A binder for this site had to deal with two kinds of chemistry at once: a helical surface where nonpolar side chains, which favor burial, lie among charged ones, which need water or a polar partner. The target was an Orc1/cdc6 family replication initiation protein from Natronoarchaeaceae, possibly a single domain of it, and the binder was a nanobody.

Target sequence: MSDVTERLTLLALVCLADQGETPAHAEKVSATCRTQLVDASVDPTDKAVVRRLKRLADTEYVDQTRIDDQSPVGKGNPAYRLAVDVETALEPFVTERQIAKVVESIESDGS

Starting nanobody: QVQLQESGGGLVQAGGSLRLSCAASGNISNIWIMGWYRQAPGKEREFVAAIIIGRRTLYADSVKGRFTISRDNAKNTVYLQMNSLKPEDTAVYYCASGLFEYWGQGTQVTVSS

Co-folded model of the target and the binder:
């Protein structure tokens, strides 16, 4: 279901929410992936992060809104925030899905 | 590449306490998610606790209020303080980095009646 970039994007939103910096535009989410989440072997483009934010906003985990910090007209760019608390947003990483990935990883190494 | 090493397991009476340690080494800069999982004989491995971004914690319902996860960034070590232990907590406990799928070898915890 979710790929590594989508997981990284959600974690970036969690970091920003914990720091009181949401709602956030995709640029800030992308920068957070690159600067604060360097353990990942993924270096996503801004476009890849935008695509994942849009997909996440179709879930119960993320809301999309509009913030017009600097736009002269039209309330320009979408911004994103968690629609659930941080603990709920992190459950997919540390529960059933994480266990399934562990099993697959062990089987691959054991072959 | 990250290596994880658990320690602190052992035999304890029900109602007792143990503290597990997970020391991380290797390319460990900015490890964001670390957690504890356990596997009892004949059961699937299950989530116990995780610490994310160095301060956010999550617990399985079965251990809430009894277990506490913490991290010492200076030592790159994550701890699991286990209080009010029950025979149902008997298992091999594994430390893991959930995002990077690195695992330790496990440490046995046995809680006697």
């Amino acid at each position: 279901m979710s790929d590594v970039t989508e997981r990284l994007t959600l974690l970036a939103l969690v970091c920003l929410a914990d720091q009181g910096e949401t709602p956030a535009h995709a640029e800030k989410v992308s920068a957070t992936c690159r600067t604060q989440l360097v353990d990942a072997s993924v270096d996503p483009t801004d476009k890849a992060v935008v695509r994942r934010l849009k997909r996440l906003a179709d879930t119960e985990y993320v809301d999309q809104t509009r913030i017009d910090d600097q736009s002269p007209v039209g309330k320009g760019n979408p911004a994103y925030r968690l629609a659930v608390d941080v603990e709920t947003a992190l459950e997919p990483f540390v529960t059933e899905r994480q266990i399934a990935k562990v099993v697959e990883s062990i089987e691959s190494d054991g072959s | 590449q990250v290596q994880l090493q658990e320690s602190g397991g052992g035999l304890v009476q029900a109602g007792g306490s143990l503290r597990l340690s997970c020391a991380a080494s290797g390319n460990i800069s900015n490890i964001w998610i670390m957690g504890w999982y356990r596997q009892a004989p004949g059961k699937e491995r299950e989530f116990v606790a995780a610490i994310i971004i160095g301060r956010r914690t999550l617990y399985a319902d079965s251990v809430k209020g009894r277990f506490t996860i913490s991290r010492d960034n200076a030592k790159n070590t994550v701890y699991l303080q286990m209080n009010s232990l029950k025979p149902e907590d008997t298992a091999v406990y594994y430390c893991a980095s959930g995002l990077f799928e690195y695992w330790g070898q496990g440490t046995q915890v046995t809680v006697s009646s």

All structures and changes in binding came from computation, and none from experiment. Residues are numbered sequentially along each chain, without an antibody numbering scheme. Substitutions always refer to the binder, and each round was compared with the parent sequence, the best design up to that point.

The first round combined Ile33Met/Ile53Leu/Gly98Asn/Phe100Leu, and predicted affinity rose. The starting nanobody had no reliable placement on the target, whereas this variant did. Met33 in CDR1 lay against target Val94, and Leu53 in CDR2 met target Leu11, Val14 and Cys15. In CDR3, Asn98 grazed target Phe93, while Leu100 rested on target Glu96 and Ile99. Nonpolar burial plausibly anchored the complex, though no single substitution could be credited. All four entered the parent sequence.

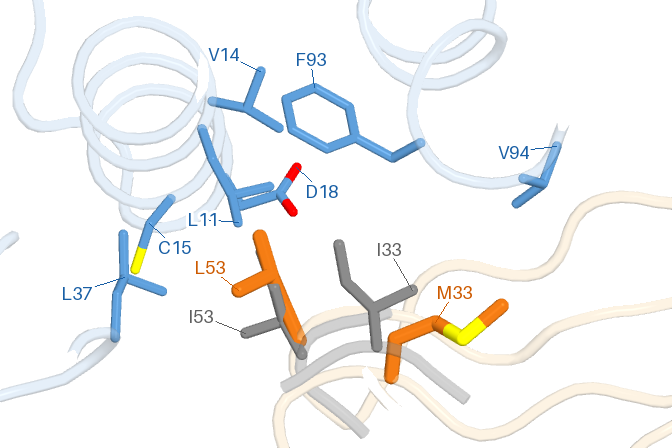
Ile53Leu and Ile33Met near target Leu11, Val14, Cys15, Phe93 and Val94, with old side chains gray, new ones orange and target residues blue. The close-ups each come from a single predicted structure, whose polar contacts are dashed; only those that persist from model to model count as bonds in the text.

Arg56His, in CDR2, was superior by the score. Arginine had formed a salt bridge with target Asp18 and lain against Val86 and Leu90. Histidine kept those partners, traded the salt bridge for a hydrogen bond and also reached target Val14. A compact ring may suit an acid bordered by nonpolar residues better than a long, charged chain does. His56 was carried forward.

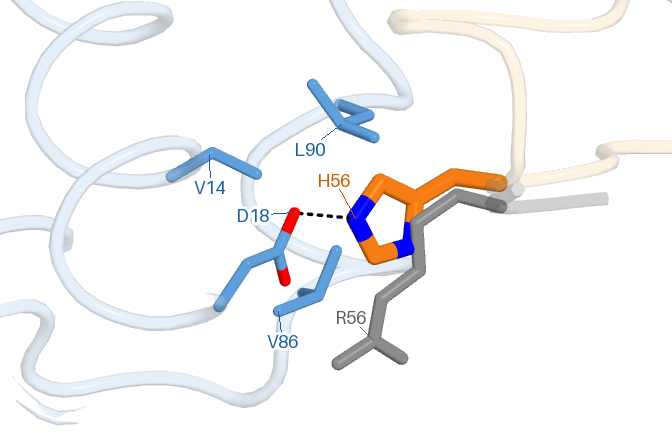
Arg56His beside target Val14, Asp18, Val86 and Leu90.

With Ile28Thr/His56Ile, predicted affinity fell. Position 28 in CDR1 had no persistent contact in either form. Ile56 could not hydrogen-bond to target Asp18 and only brushed Val14, Val86 and Leu90, and binder Leu53 also lost target Val14. Position 56 was therefore the likelier cause, and the parent sequence was kept.

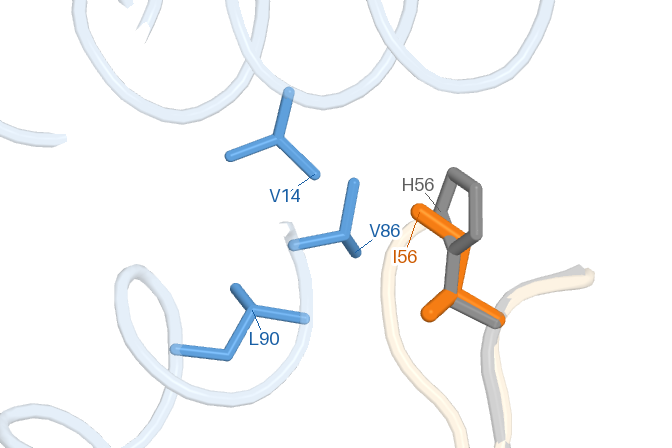
His56Ile near target Val14, Val86 and Leu90, with the old binder laid onto the new pose.

Leu58Thr/Leu100Ile was inferior by the score. Leu58 in CDR2 had covered target Leu90, but the shorter threonine merely grazed Val94. Isoleucine at 100 kept only a faint touch on target Ile99. Both new residues branch close to the backbone and may have lacked leucine's reach. A new contact between binder Leu99 and target Phe93 evidently did not compensate.

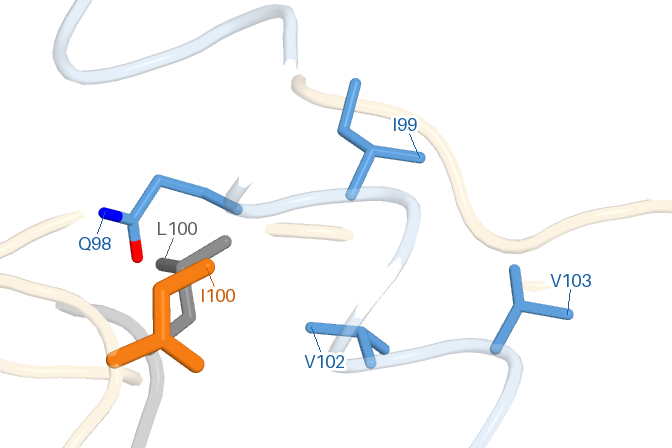
Leu100Ile among target Gln98, Ile99, Val102 and Val103.

Asn30Ile/Leu99Asn raised predicted affinity sharply. Position 30 in CDR1 lay against target Asp39 both before and after. In CDR3, Leu99 had rested on target Val4, whereas Asn99 hydrogen-bonded to target Arg7. An amide oxygen is a natural acceptor for arginine, which offered a plausible explanation, although the two substitutions were not separated. Both joined the parent sequence.

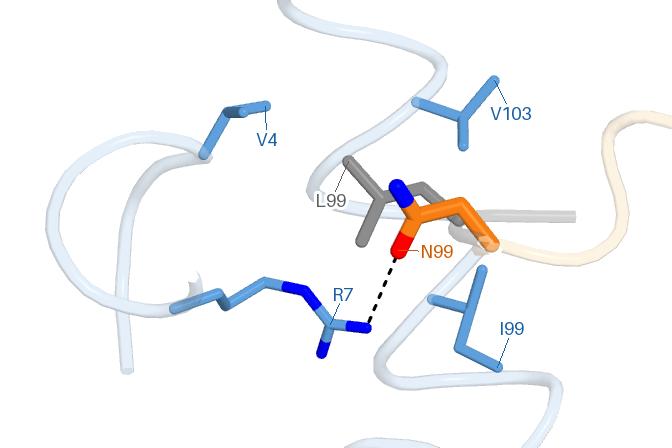
Leu99Asn with target Val4, Arg7, Ile99 and Val103.

Leu53Phe/Leu100Trp lowered predicted affinity sharply. Phe53 retained target Val14 and Cys15 but lost Leu11. Trp100 kept target Ile99 and exchanged Glu96 for Phe93 and Val94, while binder Trp32 lost its own contact with Phe93. The larger rings may have disturbed packing that the leucines had allowed.

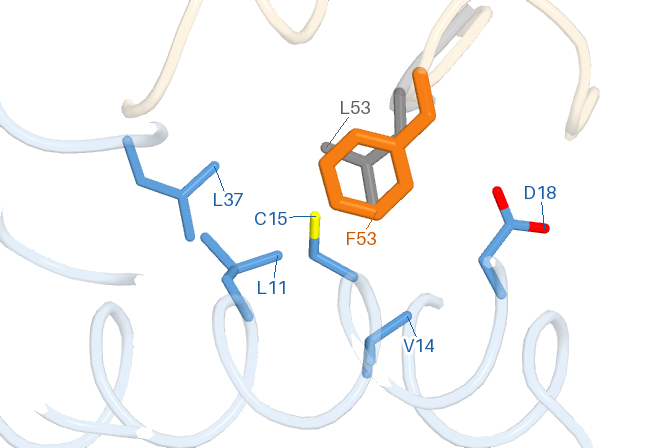
Leu53Phe beside target Leu11, Val14, Cys15, Asp18 and Leu37.

Arg55Trp/Thr57Ala, both in CDR2, was far inferior by the score. Tryptophan lay against target Asp18 as arginine had, but offered the acid no positive charge. Ala57 gave up threonine's marginal contact with target Glu87, and binder Ile30 lost target Asp39. Weaker electrostatic attraction was a possible cause, though Arg55 had not formed a defined salt bridge.

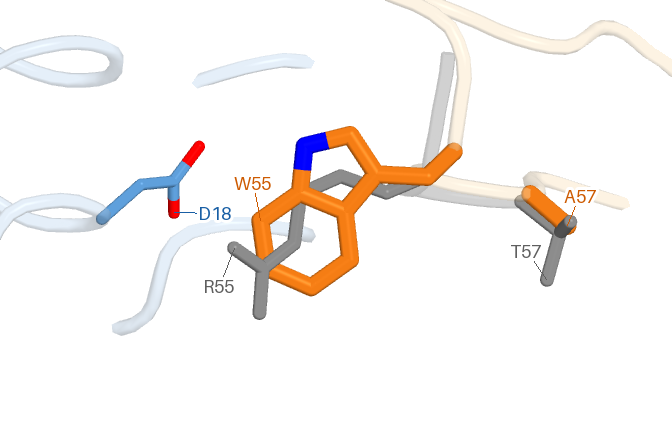
Arg55Trp/Thr57Ala with target Asp18.

Predicted affinity fell with the reversion His56Arg. Arginine restored the salt bridge to target Asp18 and still touched Val86 and Leu90, but it no longer packed against Asp18 as histidine had. This agreed with the earlier comparison and suggested that close fit mattered more here than a full charge.

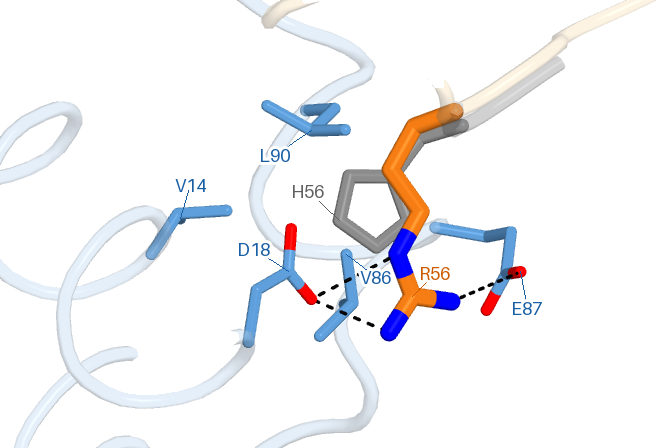
His56Arg among target Val14, Asp18, Val86, Glu87 and Leu90.

Ile52Tyr/Arg55Leu/Leu58Ile/Asn99Phe brought a steep fall in predicted affinity. Tyr52 in CDR2 added target Leu11 to the existing Leu90 contact, but Leu55 lost target Asp18, and Ile58 kept Leu90 while losing Glu91. Phe99 lay against target Arg7 without the hydrogen bond. Binder Trp32 and His56 also came away from target Phe93 and Leu90, respectively. Replacing polar partners with hydrocarbon probably contributed, but the loss could not be apportioned.

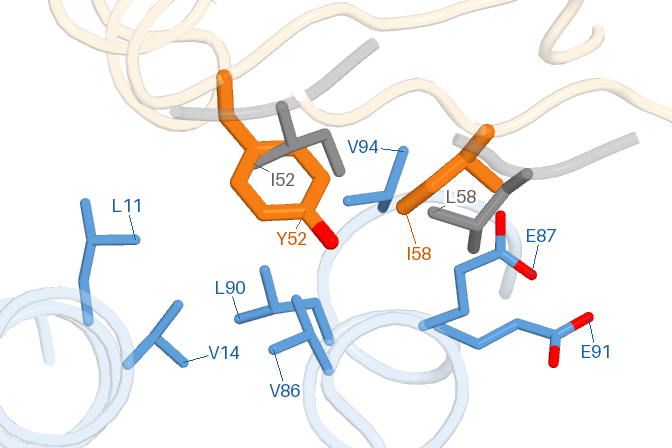
Ile52Tyr and Leu58Ile near target Leu11, Val14, Leu90, Glu91 and Val94.

By the score, Trp32Phe/Leu100Glu was much inferior. Trp32 in CDR1 had spanned target Leu11, Leu37 and Phe93, and the smaller ring reached only Leu11. Glu100 lost both target Glu96 and Ile99, as might be expected of an acid placed beside another acid and a hydrocarbon. The salt bridge from framework Arg45 to target Glu96 disappeared too, as did the bond from binder Asn99 to target Arg7.

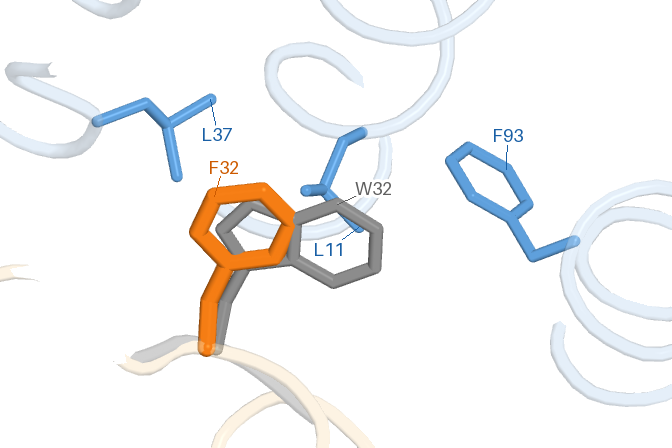
Trp32Phe with target Leu11, Leu37 and Phe93.

For Trp32Val/Leu53Phe/Arg55Lys/Leu100Trp, predicted affinity dropped a long way. Val32 retained only target Leu37, which Phe53 now touched along with Leu11, Val14 and Cys15. Lys55 scarcely reached target Asp18 despite its charge, and Trp100 lay on target Val94 and Ile99. The binder shifted, bringing its Ile30 against target Val38 but breaking the Arg45 salt bridge and parting His56 from target Leu90. Extra bulk elsewhere apparently could not replace the arrangement that was lost.

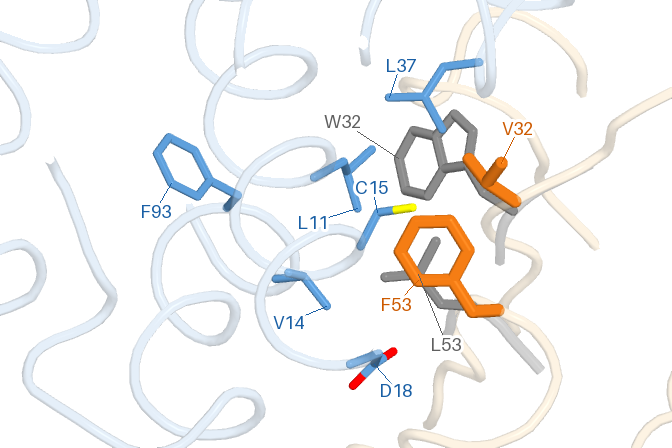
Leu53Phe and Trp32Val among target Leu11, Val14, Cys15, Leu37 and Phe93.

Thr57Ala alone left predicted affinity essentially unchanged. Either residue only skimmed target Glu87, and new contacts from binder Ile30 to target Val38 and from framework Tyr37 to target Glu96 brought no clear benefit. The parent sequence kept threonine. This result pointed to Arg55Trp as the likely source of the loss when the two had been paired.

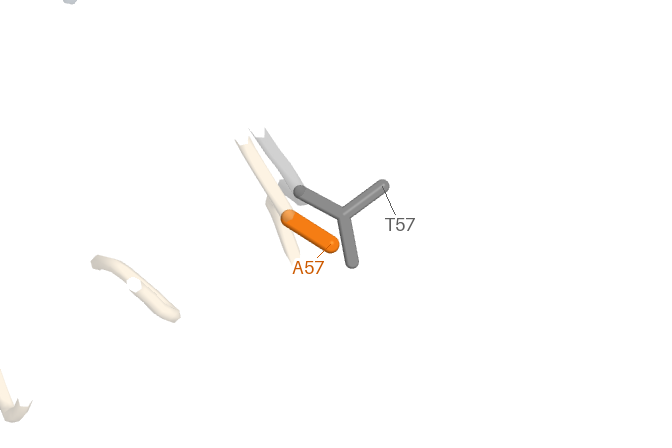
Thr57Ala, with no target residue close enough to be drawn.

Trp32Val/Ala50Gln/Thr57Ala/Leu58Asn was markedly inferior by the score. The variant could not be placed with confidence, so its contacts were unknown. It removed the broad ring of Trp32 and the leucine that had covered target Leu90 and Glu91. It also put glutamine at CDR2 position 50, where alanine had just reached target Val94. Lost nonpolar burial was a reasonable guess at the cause.

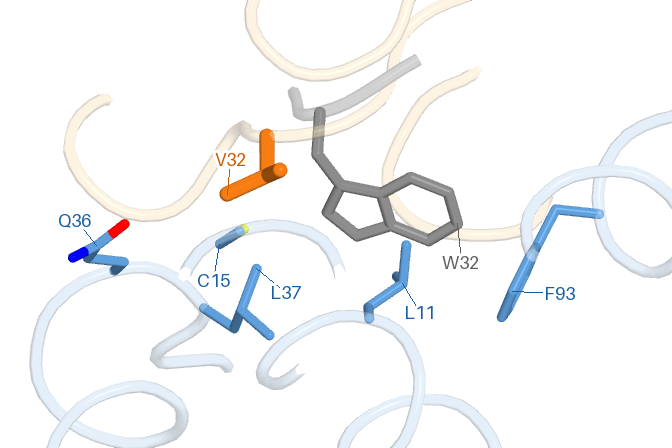
Trp32Val near target Leu11, Cys15, Gln36, Leu37 and Phe93.

Predicted affinity fell steeply with Leu53Arg, and no dependable pose remained. Leucine had sat against target Leu11, Val14 and Cys15, none of which can neutralize a charge. The cost of taking arginine out of water there was the probable reason. Because this substitution came alone, it gave direct evidence of how sensitive position 53 was.

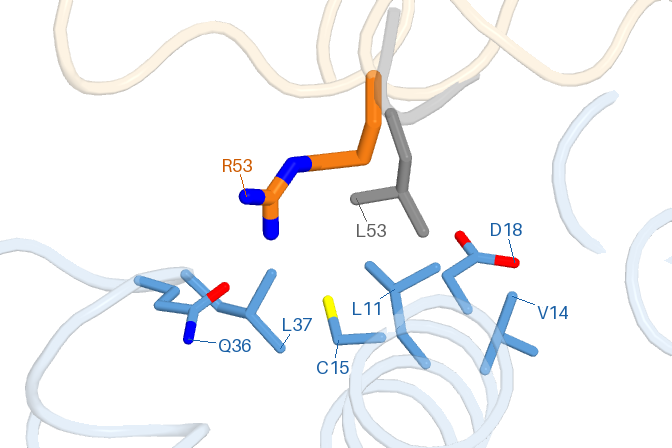
Leu53Arg laid onto the earlier design's pose, near target Leu11, Val14, Cys15 and Asp18.

Ile30Ser/Ala50Met/Leu58Asp/Leu100Met also gave a large fall in predicted affinity. Three of these positions had held contacts, with target Asp39, with Leu90 and Glu91, and with Glu96 and Ile99, while Ala50 had lain at the edge of Val94. Aspartate beside target Glu91 could have been repulsive, but without a trustworthy pose the contacts could not explain the result.

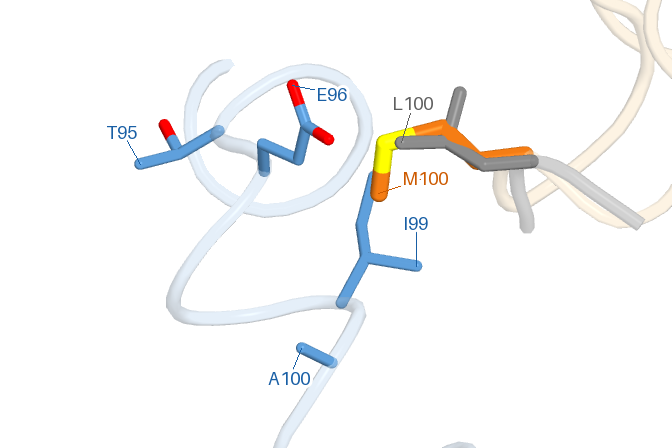
Leu100Met laid onto the earlier design's pose, with target Thr95, Glu96, Ile99 and Ala100.

Leu58Phe proved inferior by the score. The ring kept target Leu90, gave up Glu91 and reached Glu87 and Val94. Touching more of the target thus did not help, and the contacts alone did not show why. Leucine's shape may simply have fitted this stretch of helix better.

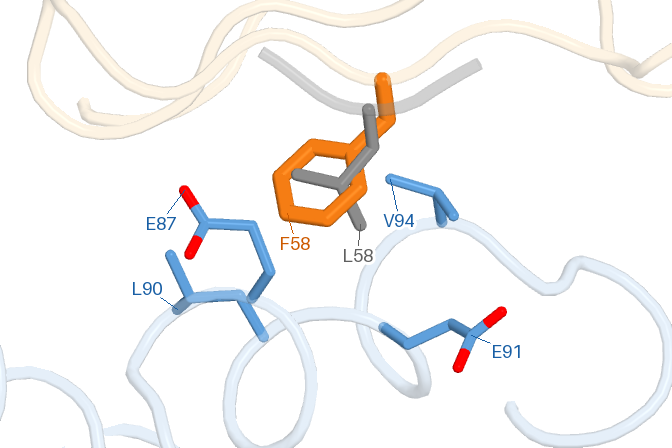
Leu58Phe beside target Glu87, Leu90, Glu91 and Val94.

With Ile30Phe/Trp32Met/Ile52Met/Asn99Trp, predicted affinity declined. The binder settled in a different position. Phe30 left target Asp39 and grazed Thr35 and Gln36, Met32 moved to target Cys15 and Gln36, and Met52 added Cys15 and Asp18 to Leu90. Trp99 gave up the bond to target Arg7 and lay on Leu8, Leu11 and Leu37, partly where Trp32 had been. New hydrogen bonds joined the backbone of binder Gly54 to target Asp18, and binder Tyr102 to target Asp39. These apparently did not repay the losses, which included Leu53's hold on target Val14 and Cys15 and Arg55's on Asp18.

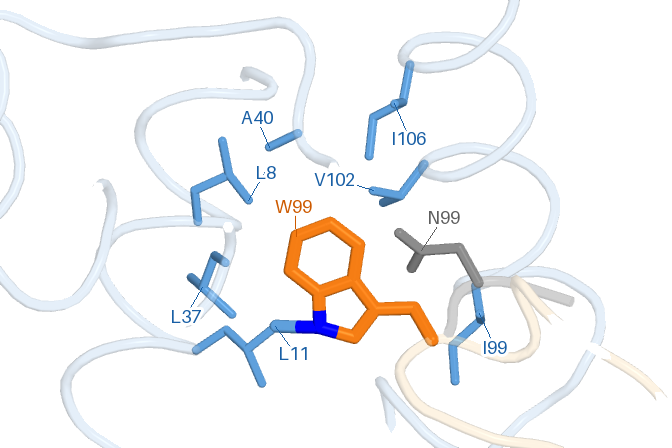
Asn99Trp among target Leu8, Leu11, Leu37, Ala40, Ile99, Val102 and Ile106.

Met33Ala was far inferior by the score. Methionine had only lightly touched target Phe93 and Val94, and alanine made no lasting contact. Yet the binder shifted, separating its Ile30 from target Asp39 and its Arg45 from target Glu96. The lost contacts of Met33 seemed too slight to explain so much, so it may also have supported the neighboring binder residues.

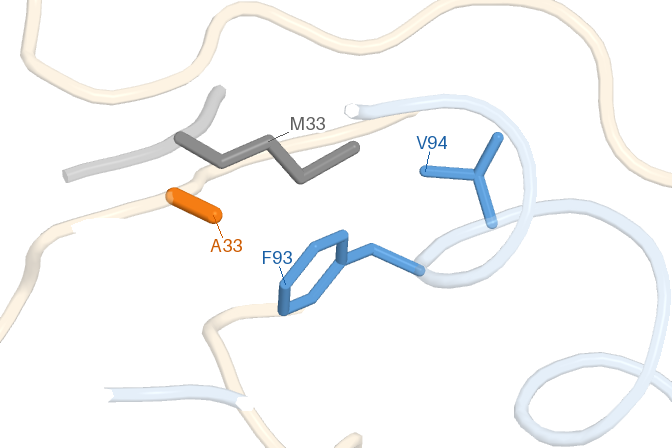
Met33Ala with target Phe93 and Val94.

Ala50Leu/Arg55Phe/Thr57Leu/Leu100Lys cut predicted affinity heavily, and the complex had no reliable pose. The substitutions enlarged two residues that had only brushed target Val94 and Glu87, removed the positive charge beside target Asp18, and put a charge where leucine had covered target Ile99. Any of these could have contributed.

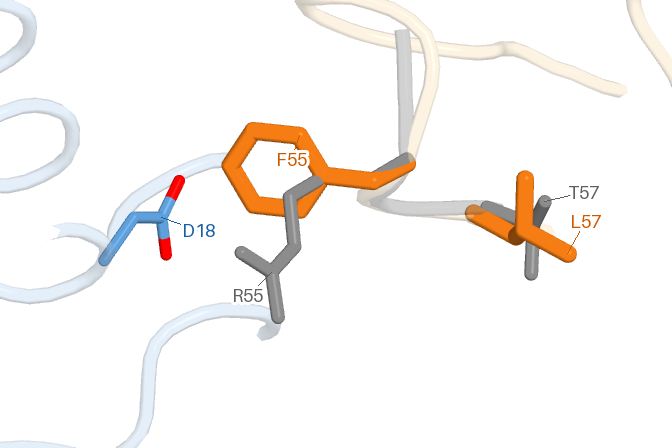
Arg55Phe and Thr57Leu laid onto the earlier design's pose, with target Asp18.

The best design overall was the parent sequence established in the fifth round, carrying Asn30Ile/Ile33Met/Ile53Leu/Arg56His/Gly98Asn/Leu99Asn/Phe100Leu. Its predicted affinity was far above that of the starting nanobody, and its interface was modelled with confidence.

Final nanobody: QVQLQESGGGLVQAGGSLRLSCAASGNISIIWMMGWYRQAPGKEREFVAAIILGRHTLYADSVKGRFTISRDNAKNTVYLQMNSLKPEDTAVYYCASNNLEYWGQGTQVTVSS

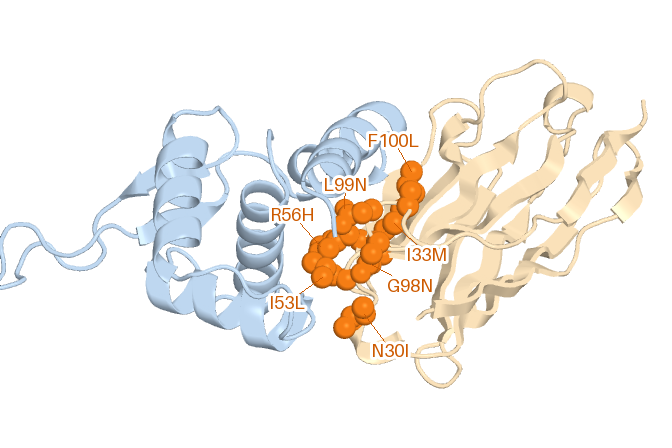
The whole final complex, with the target pale blue, the binder pale orange and the side chains that differ from the start as orange spheres.

For this target, the predictions favored closely fitted nonpolar side chains with a few well-placed polar partners. Binder Leu53 covered target Leu11, Val14 and Cys15, and the broad ring of Trp32 spanned Leu11, Leu37 and Phe93. Binder Ile52 and Leu58 shared target Leu90, Leu100 covered Ile99, and Ile30 rested on Asp39. Met33 was strongly preferred to alanine despite its light contact. The framework, which was never varied, contributed Phe47 against target Val94, a hydrogen bond from Tyr37 to that residue's backbone, and the salt bridge from Arg45 to target Glu96.

Among the polar positions, the predictions favored histidine at 56, able both to pack and to hydrogen-bond at target Asp18, with Arg55 alongside and Asn99 facing target Arg7. Position 57 tolerated alanine. The clearest things to avoid were arginine at 53 or 56, phenylalanine at 58 and truncation at 33. Evidence from combined substitutions also argued, less firmly, against shrinking Trp32, enlarging Ala50, replacing Arg55 or Asn99, and placing a charge or a bulky ring at 100.